The target is a type II haloacid dehalogenase from Staphylococcus.

Target sequence: KAIIFDVYGTLFDMSSLKKGMTQFDDEQATSISKLWRKSQLNHMFLKQIMQRYISFDELTKEALRYTMDEHKIQYDREDINRLFDAFLNLEYFYEVPKILAQLNNMNIDVGILSNGNDNMLRPLIDNSELGENINTVMSVNEIKQYKPSPASYALILKYHHLKREEILFV

Starting binder sequence: MSEERVGRASIKMLIRLVEYLANPDDPEARRRFRRAAARWRREVRRAGGPFGPNPFQTWEDLE

In silico complex, binder last:
């Protein structure tokens, strides 16, 4: 029996993205973070349709550049990289550590299947210290197709040796 | 924000799931879990889009 989690918006609270944007006041950080996330998802959809996969970290930076342009904010490469770090330091929903520990105590395998690539997932998990309760981290970057493509979910069967009905996706 | 509502609904469902797994013979625990799962699925549907939380499959045909 296994539970496979999405990361962004499921384990980690995306409203915390603005907290990594300390150079902006609260109103502007809110506006930027909301458009950034929306643009990130829109860019992902377009890349999937066009069959022009790029890794999630590059796509996230493209979305950030779009967001900065829409706000008419000047930026250079260092600005993009610094703001990108906000995705590496998201806050989890406060209940998450206990839930994951409880699932492991019940011998339920805890895994992650994310659109994020390893450069995003590894630091995020390490910085949050959730990794001790996560048994498997899977990224769609391995098969270069975003969720919900069939190939992205086939990764789970590869890593878990379980029947589909024995796996819960959250 | 609809994404935040989906996240909170999933957390509530997971809490009820853990309670149910701890007491599988308790009909109230099962009922609370089913209700929370139904709310989570509703929030996912409300958030819309082909890229919402994964509906690919559920344990034991959870509904």

Every structure and outcome here comes from computational prediction, and binding has not been measured.

## Mutant 1: F56Y+T58D

Q: In the binder's tail loop, F56 rests against target Y153, R164 and F169, and T58 against target L168. What does F56Y+T58D do?

A: The mutant is predicted to bind more weakly than the starting design, and it has no reliable placement on the target. The added hydroxyl or the added charge may suit these largely nonpolar contacts poorly.

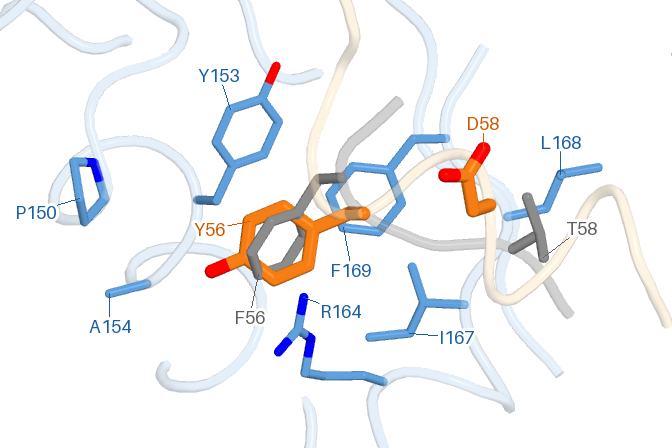
F56Y+T58D near target Y153, R164, L168 and F169, with old side chains gray, new ones orange and target residues blue. Only one of the repeated predictions is pictured each time, with dashes for its possible hydrogen bonds; some don't hold up in repeat predictions, and the text doesn't count them.

## Mutant 2: G7Y+P50W

Q: G7, in the binder's first helix, grazes target G9 and F93, while loop residue P50 touches target F45. How does G7Y+P50W fare?

A: It is inferior by the score, and its position on the target is uncertain. One or both rings may be too large for the space available.

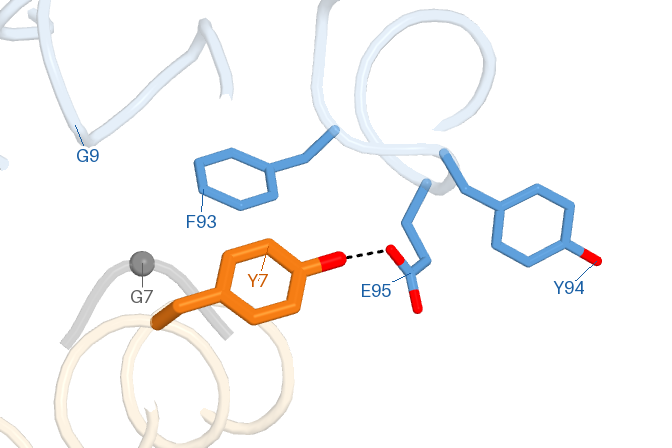
G7Y beside target G9, F93, Y94 and E95.

## Mutant 3: V18E+F56M

Q: Binder V18, in the first helix, meets target Q102 and L103, and binder F56 meets target Y153, R164 and F169. What follows from V18E+F56M?

A: The pair is predicted to weaken binding greatly, leaving no dependable model of the complex. A charge beside target L103 and the loss of an aromatic ring at position 56 are both plausible costs.

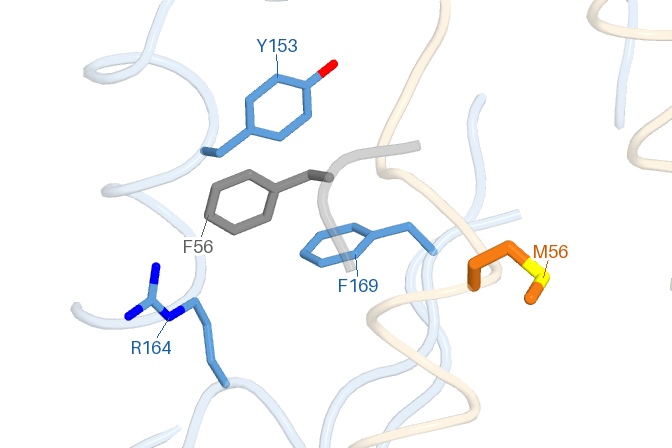
F56M, laid onto the earlier design's pose, with target Y153, R164 and F169.

## Mutant 4: E3Y+N54W+L62W

Q: First-helix E3 touches target G9 and M14 and forms a salt bridge with target R37. In the binder's tail, N54 hydrogen-bonds to target Y153 and touches F169, while L62 contacts target L168. What is the effect of E3Y+N54W+L62W?

A: It is computed to be unfavorable, and the new contacts cannot be read with confidence. Tyrosine cannot keep the salt bridge, which may matter, as may the bulk of the tryptophans.

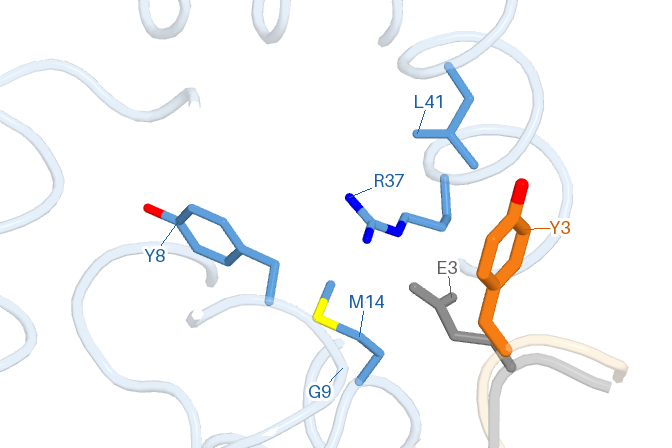
E3Y among target G9, M14, R37 and L41.

## Mutant 5: I11D+L14Q+P50L

Q: On the binder's first helix, I11 lies against target F93, E95 and I99, and L14 against target F5, I99 and V170. Binder P50 touches target F45. How does I11D+L14Q+P50L compare?

A: It is predicted to bind far more weakly, with no trustworthy bound arrangement. Polar side chains probably suit this hydrophobic patch poorly, and the aspartate might also repel target E95.

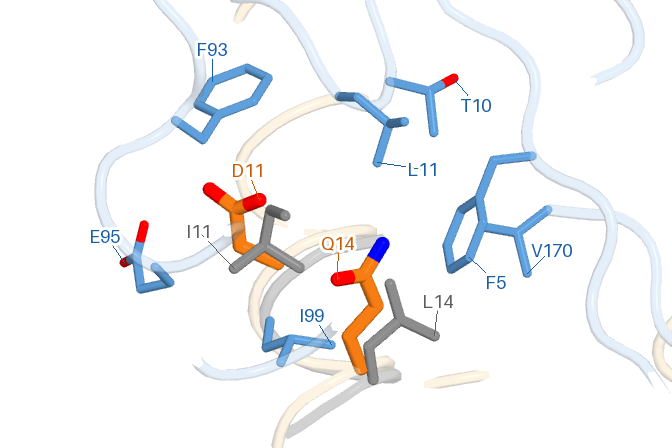
I11D+L14Q, laid onto the earlier design's pose, with target F5, F93, E95, I99 and V170.

## Mutant 6: F56W+Q57M+E60R

Q: Binder F56 contacts target Y153, R164 and F169. Its neighbor Q57 only brushes target R164, E165 and I167 through F169, and binder E60 grazes target E165. What happens with F56W+Q57M+E60R?

A: The mutant is predicted to bind far more tightly and becomes the best design so far. W56 keeps the old partners, adds target I156 and I167, and hydrogen-bonds to the I167 backbone. M57 touches target L168 and forms a backbone-to-backbone hydrogen bond with F169, while R60 lies against target E165.

Tryptophan's larger ring and NH donor seem well suited here, and removing an acid near target E165 may help, but no mutation is tested alone. All three carry forward.

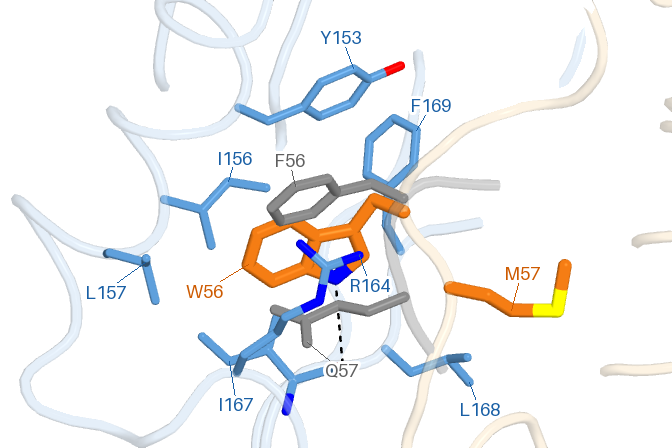
F56W+Q57M with target Y153, I156, R164, I167, L168 and F169.

## Mutant 7: N54F+M57W

Q: Binder N54 now rests on target F169, while M57 touches target L168 and pairs with the F169 backbone. What does N54F+M57W bring?

A: It is predicted to impair binding severely relative to the best design so far. No convincing pose emerges, perhaps because large rings crowd the tail where it meets the target's strand.

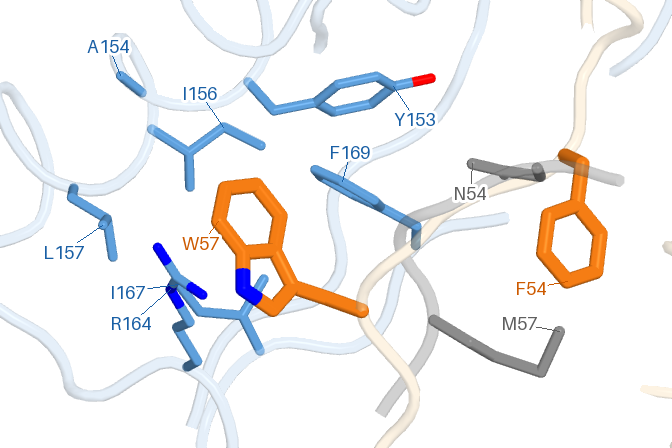
N54F+M57W near target Y153, I156, R164 and F169.

## Mutant 8: E3Y+G7F+W56Y

Q: Binder E3 pairs with target R37, and G7 grazes target G9 and F93. Binder W56 sits among target Y153, I156, R164, I167 and F169. How does E3Y+G7F+W56Y turn out?

A: It is far inferior by the score. Y3 reaches target L41 and F7 meets target F93, but the salt bridge is gone. Y56 retains only target F169, losing the hydrogen bond to I167, and binder V18 leaves target L103. These losses likely outweigh the gains.

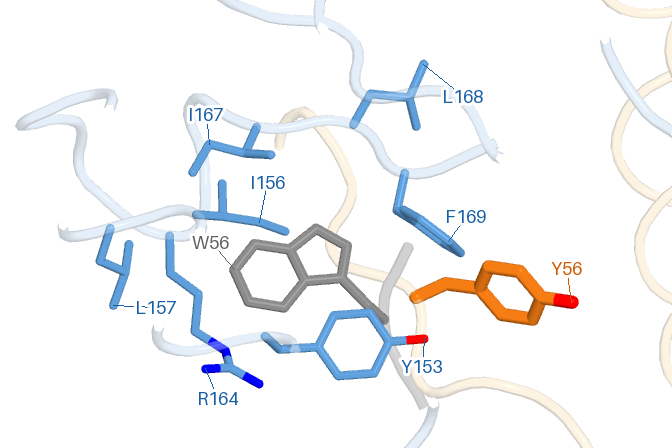
W56Y with target Y153, I156, R164, I167 and F169.

## Mutant 9: A22Q+F51D+T58V

Q: First-helix A22 scarcely reaches target M106. In the binder's loop, F51 contacts target F45 and P148, and T58 contacts target E165 and I167. What comes of A22Q+F51D+T58V?

A: The set is computed to be highly unfavorable, and the binder's placement is unresolved. Putting a charge at the hydrophobic contact of position 51 is a plausible cause, though the other mutations may contribute.

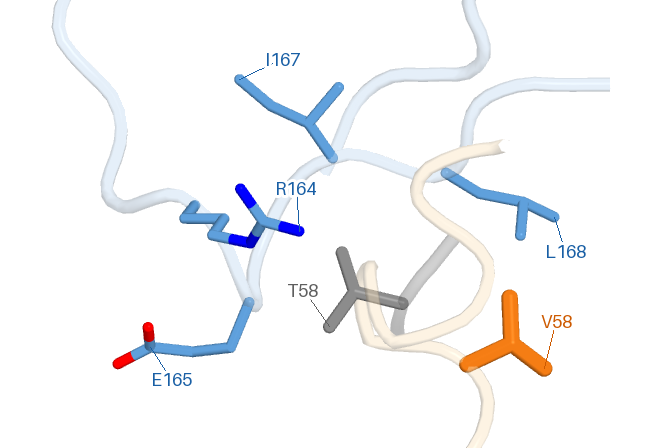
T58V, laid onto the earlier design's pose, near target E165, I167 and L168.

## Mutant 10: L14A+V18T

Q: Binder L14 reaches target F5, I99 and V170, and V18 lies against target Q102 and L103. What does L14A+V18T do?

A: Binding is predicted to weaken sharply. A14 keeps only target I99, while T18 retains its partners and adds a hydrogen bond to target Q102. Binder N54 also loses target F169. Alanine is probably too short to fill the hydrophobic site, and the new bond does not appear to compensate.

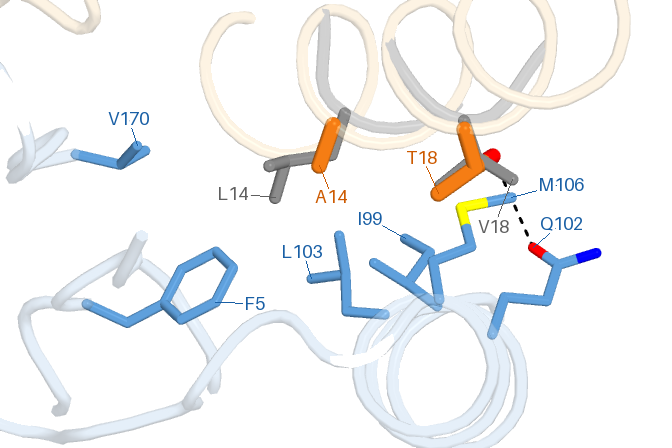
L14A+V18T with target F5, I99, Q102, L103 and V170.

## Mutant 11: F51Y+W59L

Q: Binder F51 touches target F45 and P148. Tail residue W59 nestles among target K1, I108, E166, I167 and L168, with hydrogen bonds to the backbone of target A2, E165 and E166. How does F51Y+W59L fare?

A: It is predicted to bind much more weakly and cannot be placed reliably. Leucine lacks tryptophan's broad ring and side-chain donor, a likely cost, although this pair does not isolate it.

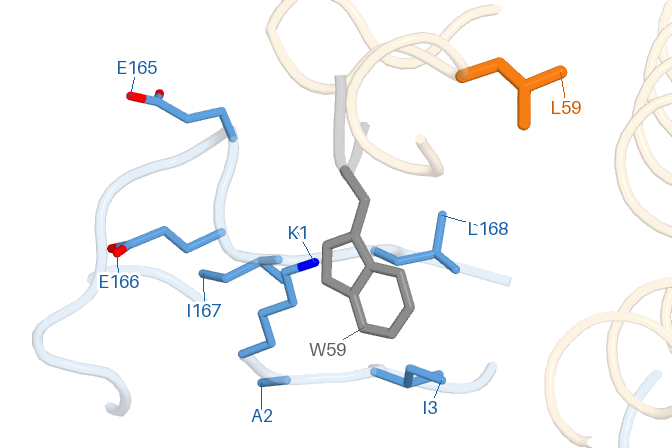
W59L, laid onto the earlier design's pose, with target K1, A2, E166, I167 and L168.

## Mutant 12: L14Y+L21V+L62D

Q: On the binder's first helix, L14 meets target F5, I99 and V170, and L21 meets target M106. Tail residue L62 brushes target L168. What is the result of L14Y+L21V+L62D?

A: By the score it is far inferior, and its contacts are uncertain. Tyrosine may be too bulky or polar for position 14, though the shorter valine or the new acid could also be responsible.

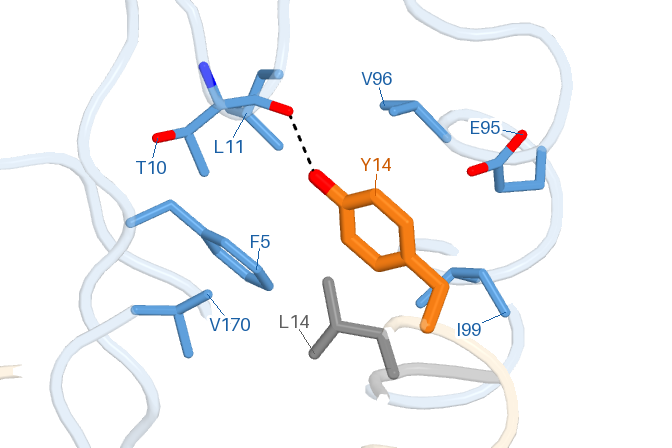
L14Y among target F5, V96, I99 and V170.

## Mutant 13: V44Q+R60K

Q: V44, in the binder's second helix, makes no consistent target contact, and binder R60 leans on target E165. What happens with V44Q+R60K?

A: The pair is predicted to improve binding, and both mutations join the best design so far. Q44 still has no regular partner, and K60 only grazes target E165, so the contacts do not explain the gain.

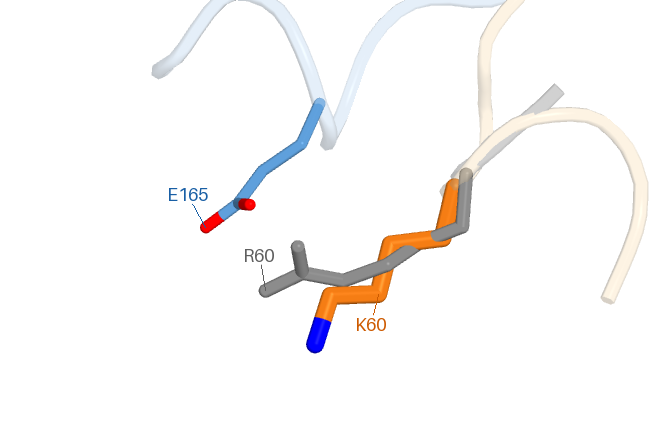
R60K beside target E165.

## Mutant 14: L21I+W59Y

Q: Binder L21 touches target M106, while W59 contacts target K1, A2, I108 and E166 through L168. How does L21I+W59Y compare?

A: It is computed to be strongly unfavorable. I21 keeps target M106 and adds I108. Y59 preserves the hydrogen bonds to the backbone of target A2 and E166 but loses its packing against K1, A2 and I108, and binder I15 leaves target E95. This suggests that tryptophan's shape matters beyond its hydrogen bonding.

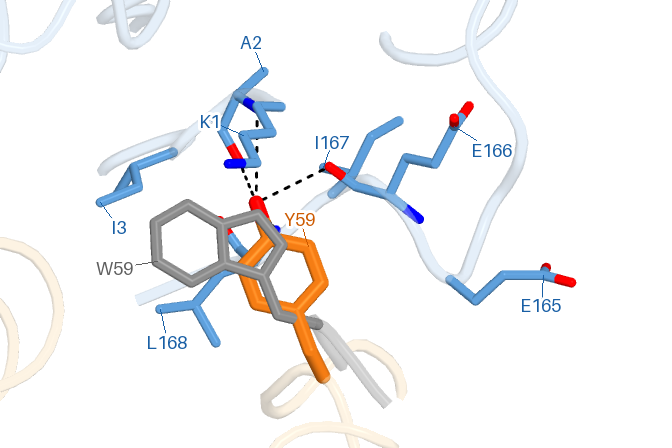
W59Y with target K1, A2, E166, I167 and L168.

## Mutant 15: E4R+L14V

Q: First-helix E4 sits near the like charge of target D13, and binder L14 contacts target F5, I99 and V170. What does E4R+L14V do?

A: Predicted binding is about the same, and the pair is not kept. R4 forms a salt bridge with target D13 and touches F93, V14 retains leucine's partners, and binder F51 gains target K147. Valine seems tolerable here, though the salt bridge could be masking a cost.

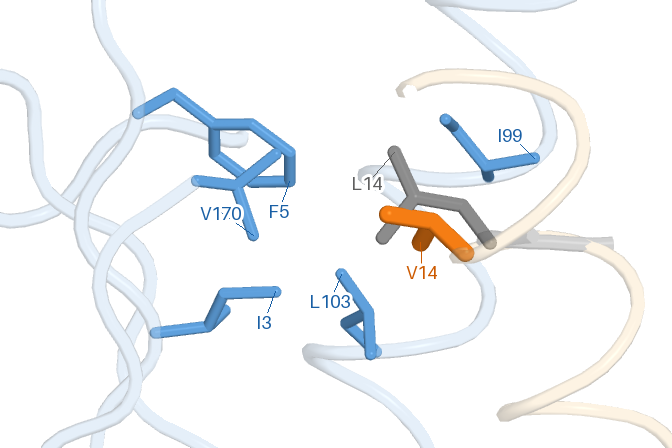
L14V with target F5, I99 and V170.

## Mutant 16: E3M+A22E+F51L

Q: Binder E3 touches target G9 and M14 and pairs with R37. Binder A22 grazes target M106, and F51 rests on target F45. What follows from E3M+A22E+F51L?

A: The set is predicted to impair binding. M3 only skims target G9 and L41, E22 meets target M106, and L51 shifts to target M44. Binder N54 and P55 gain hydrogen bonds to target F169 and R164, while V18 loses target L103. The missing salt bridge may be part of the cost.

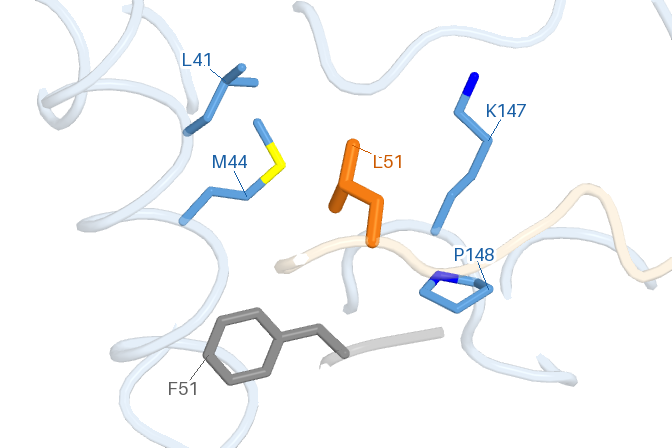
F51L, with the old binder laid onto the new pose, near target L41, M44, K147 and P148.

## Mutant 17: F51Y+L62F

Q: Binder F51 lies against target F45, and L62 lightly touches target L168. What is the effect of F51Y+L62F?

A: It is roughly equivalent by the score and is not adopted. Y51 merely brushes target R37 and L41, and F62 has no lasting contact. Neither original contact seems essential, which points toward W59L as the main cost in mutant 11.

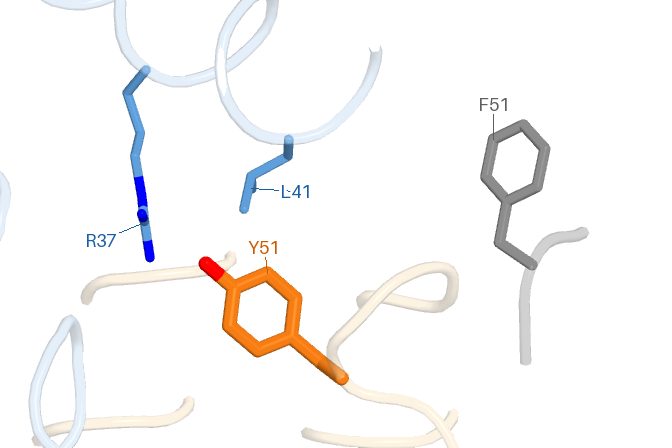
F51Y, with the old binder laid onto the new pose, near target R37 and L41.

## Mutant 18: E3D+E4D+M57L

Q: Binder E3 pairs with target R37, E4 lies near target D13, and M57 bonds through its backbone to target F169. How does E3D+E4D+M57L fare?

A: It is computed to be about neutral, so the best design so far stands. D3 keeps the salt bridge, D4 still faces a like charge, and L57 keeps the backbone bond. Conserved chemistry probably explains the tie, although new hydrogen bonds from binder G7, N54 and P55 to target G9, F169 and R164 bring no evident gain.

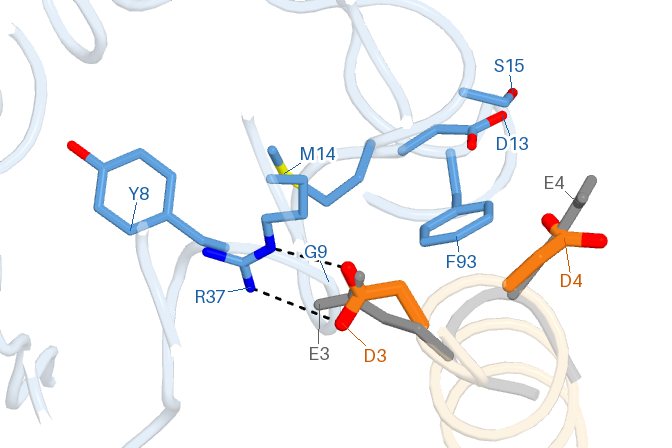
E3D+E4D with target G9, D13, M14 and R37.

## Mutant 19: A22Q+M57T

Q: Binder A22 just reaches target M106, and M57 shares a backbone hydrogen bond with target F169. What comes of A22Q+M57T?

A: The pair is predicted to strengthen binding and is kept. Q22 settles against target M106, and T57 preserves the backbone bond. Binder N54 and P55 gain hydrogen bonds to target F169 and R164, W59 adds target I3, and I11 loses target I99. Glutamine's reach may help, as may threonine's preference for an extended backbone, but their effects are not separated.

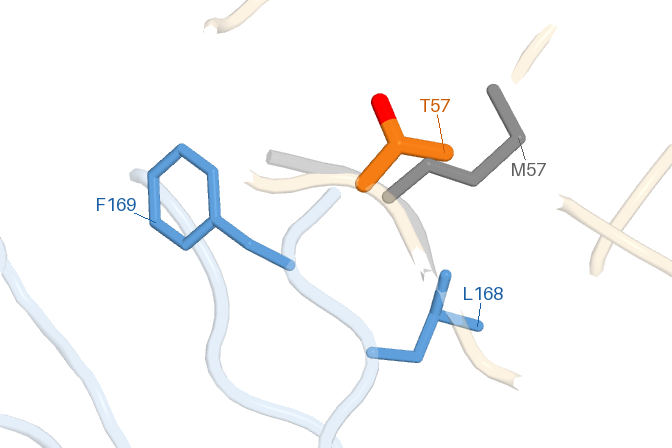
M57T beside target L168 and F169.

## What the predictions favor

Mutant 19 is the best design overall. It carries A22Q+V44Q+F56W+Q57T+E60K relative to the start and is predicted to bind far more tightly, with a confidently modelled interface.

Final binder sequence: MSEERVGRASIKMLIRLVEYLQNPDDPEARRRFRRAAARWRREQRRAGGPFGPNPWTTWKDLE

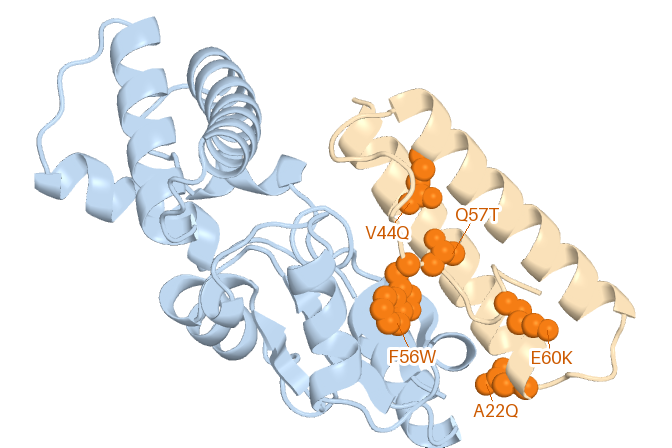
The final complex, with the target pale blue, the binder pale orange and side chains that differ from the start as orange spheres.

Because mutations come in groups, preferences at single positions are inferences. The predictions favor a binder tail running along the target's I167 to V170 strand, held by tryptophans at 56 and 59 that combine broad packing with hydrogen bonds to the target backbone. Between them, position 57 bonds through its own backbone and accepts threonine, methionine or leucine.

On the binder's first helix, they favor aliphatic side chains at 11, 14, 18 and 21, facing target F5, F93, V170 and the helix from E95 to M106. An acid at binder position 3 suits target R37, and glutamine at 22 fits against target M106. Binder positions 4 and 62 appear more forgiving.

The predictions argue against replacing either tail tryptophan, putting an acid at binder position 11, 18 or 51, making position 14 tiny, polar or aromatic, and adding large rings at 7, 50, 54 or 57.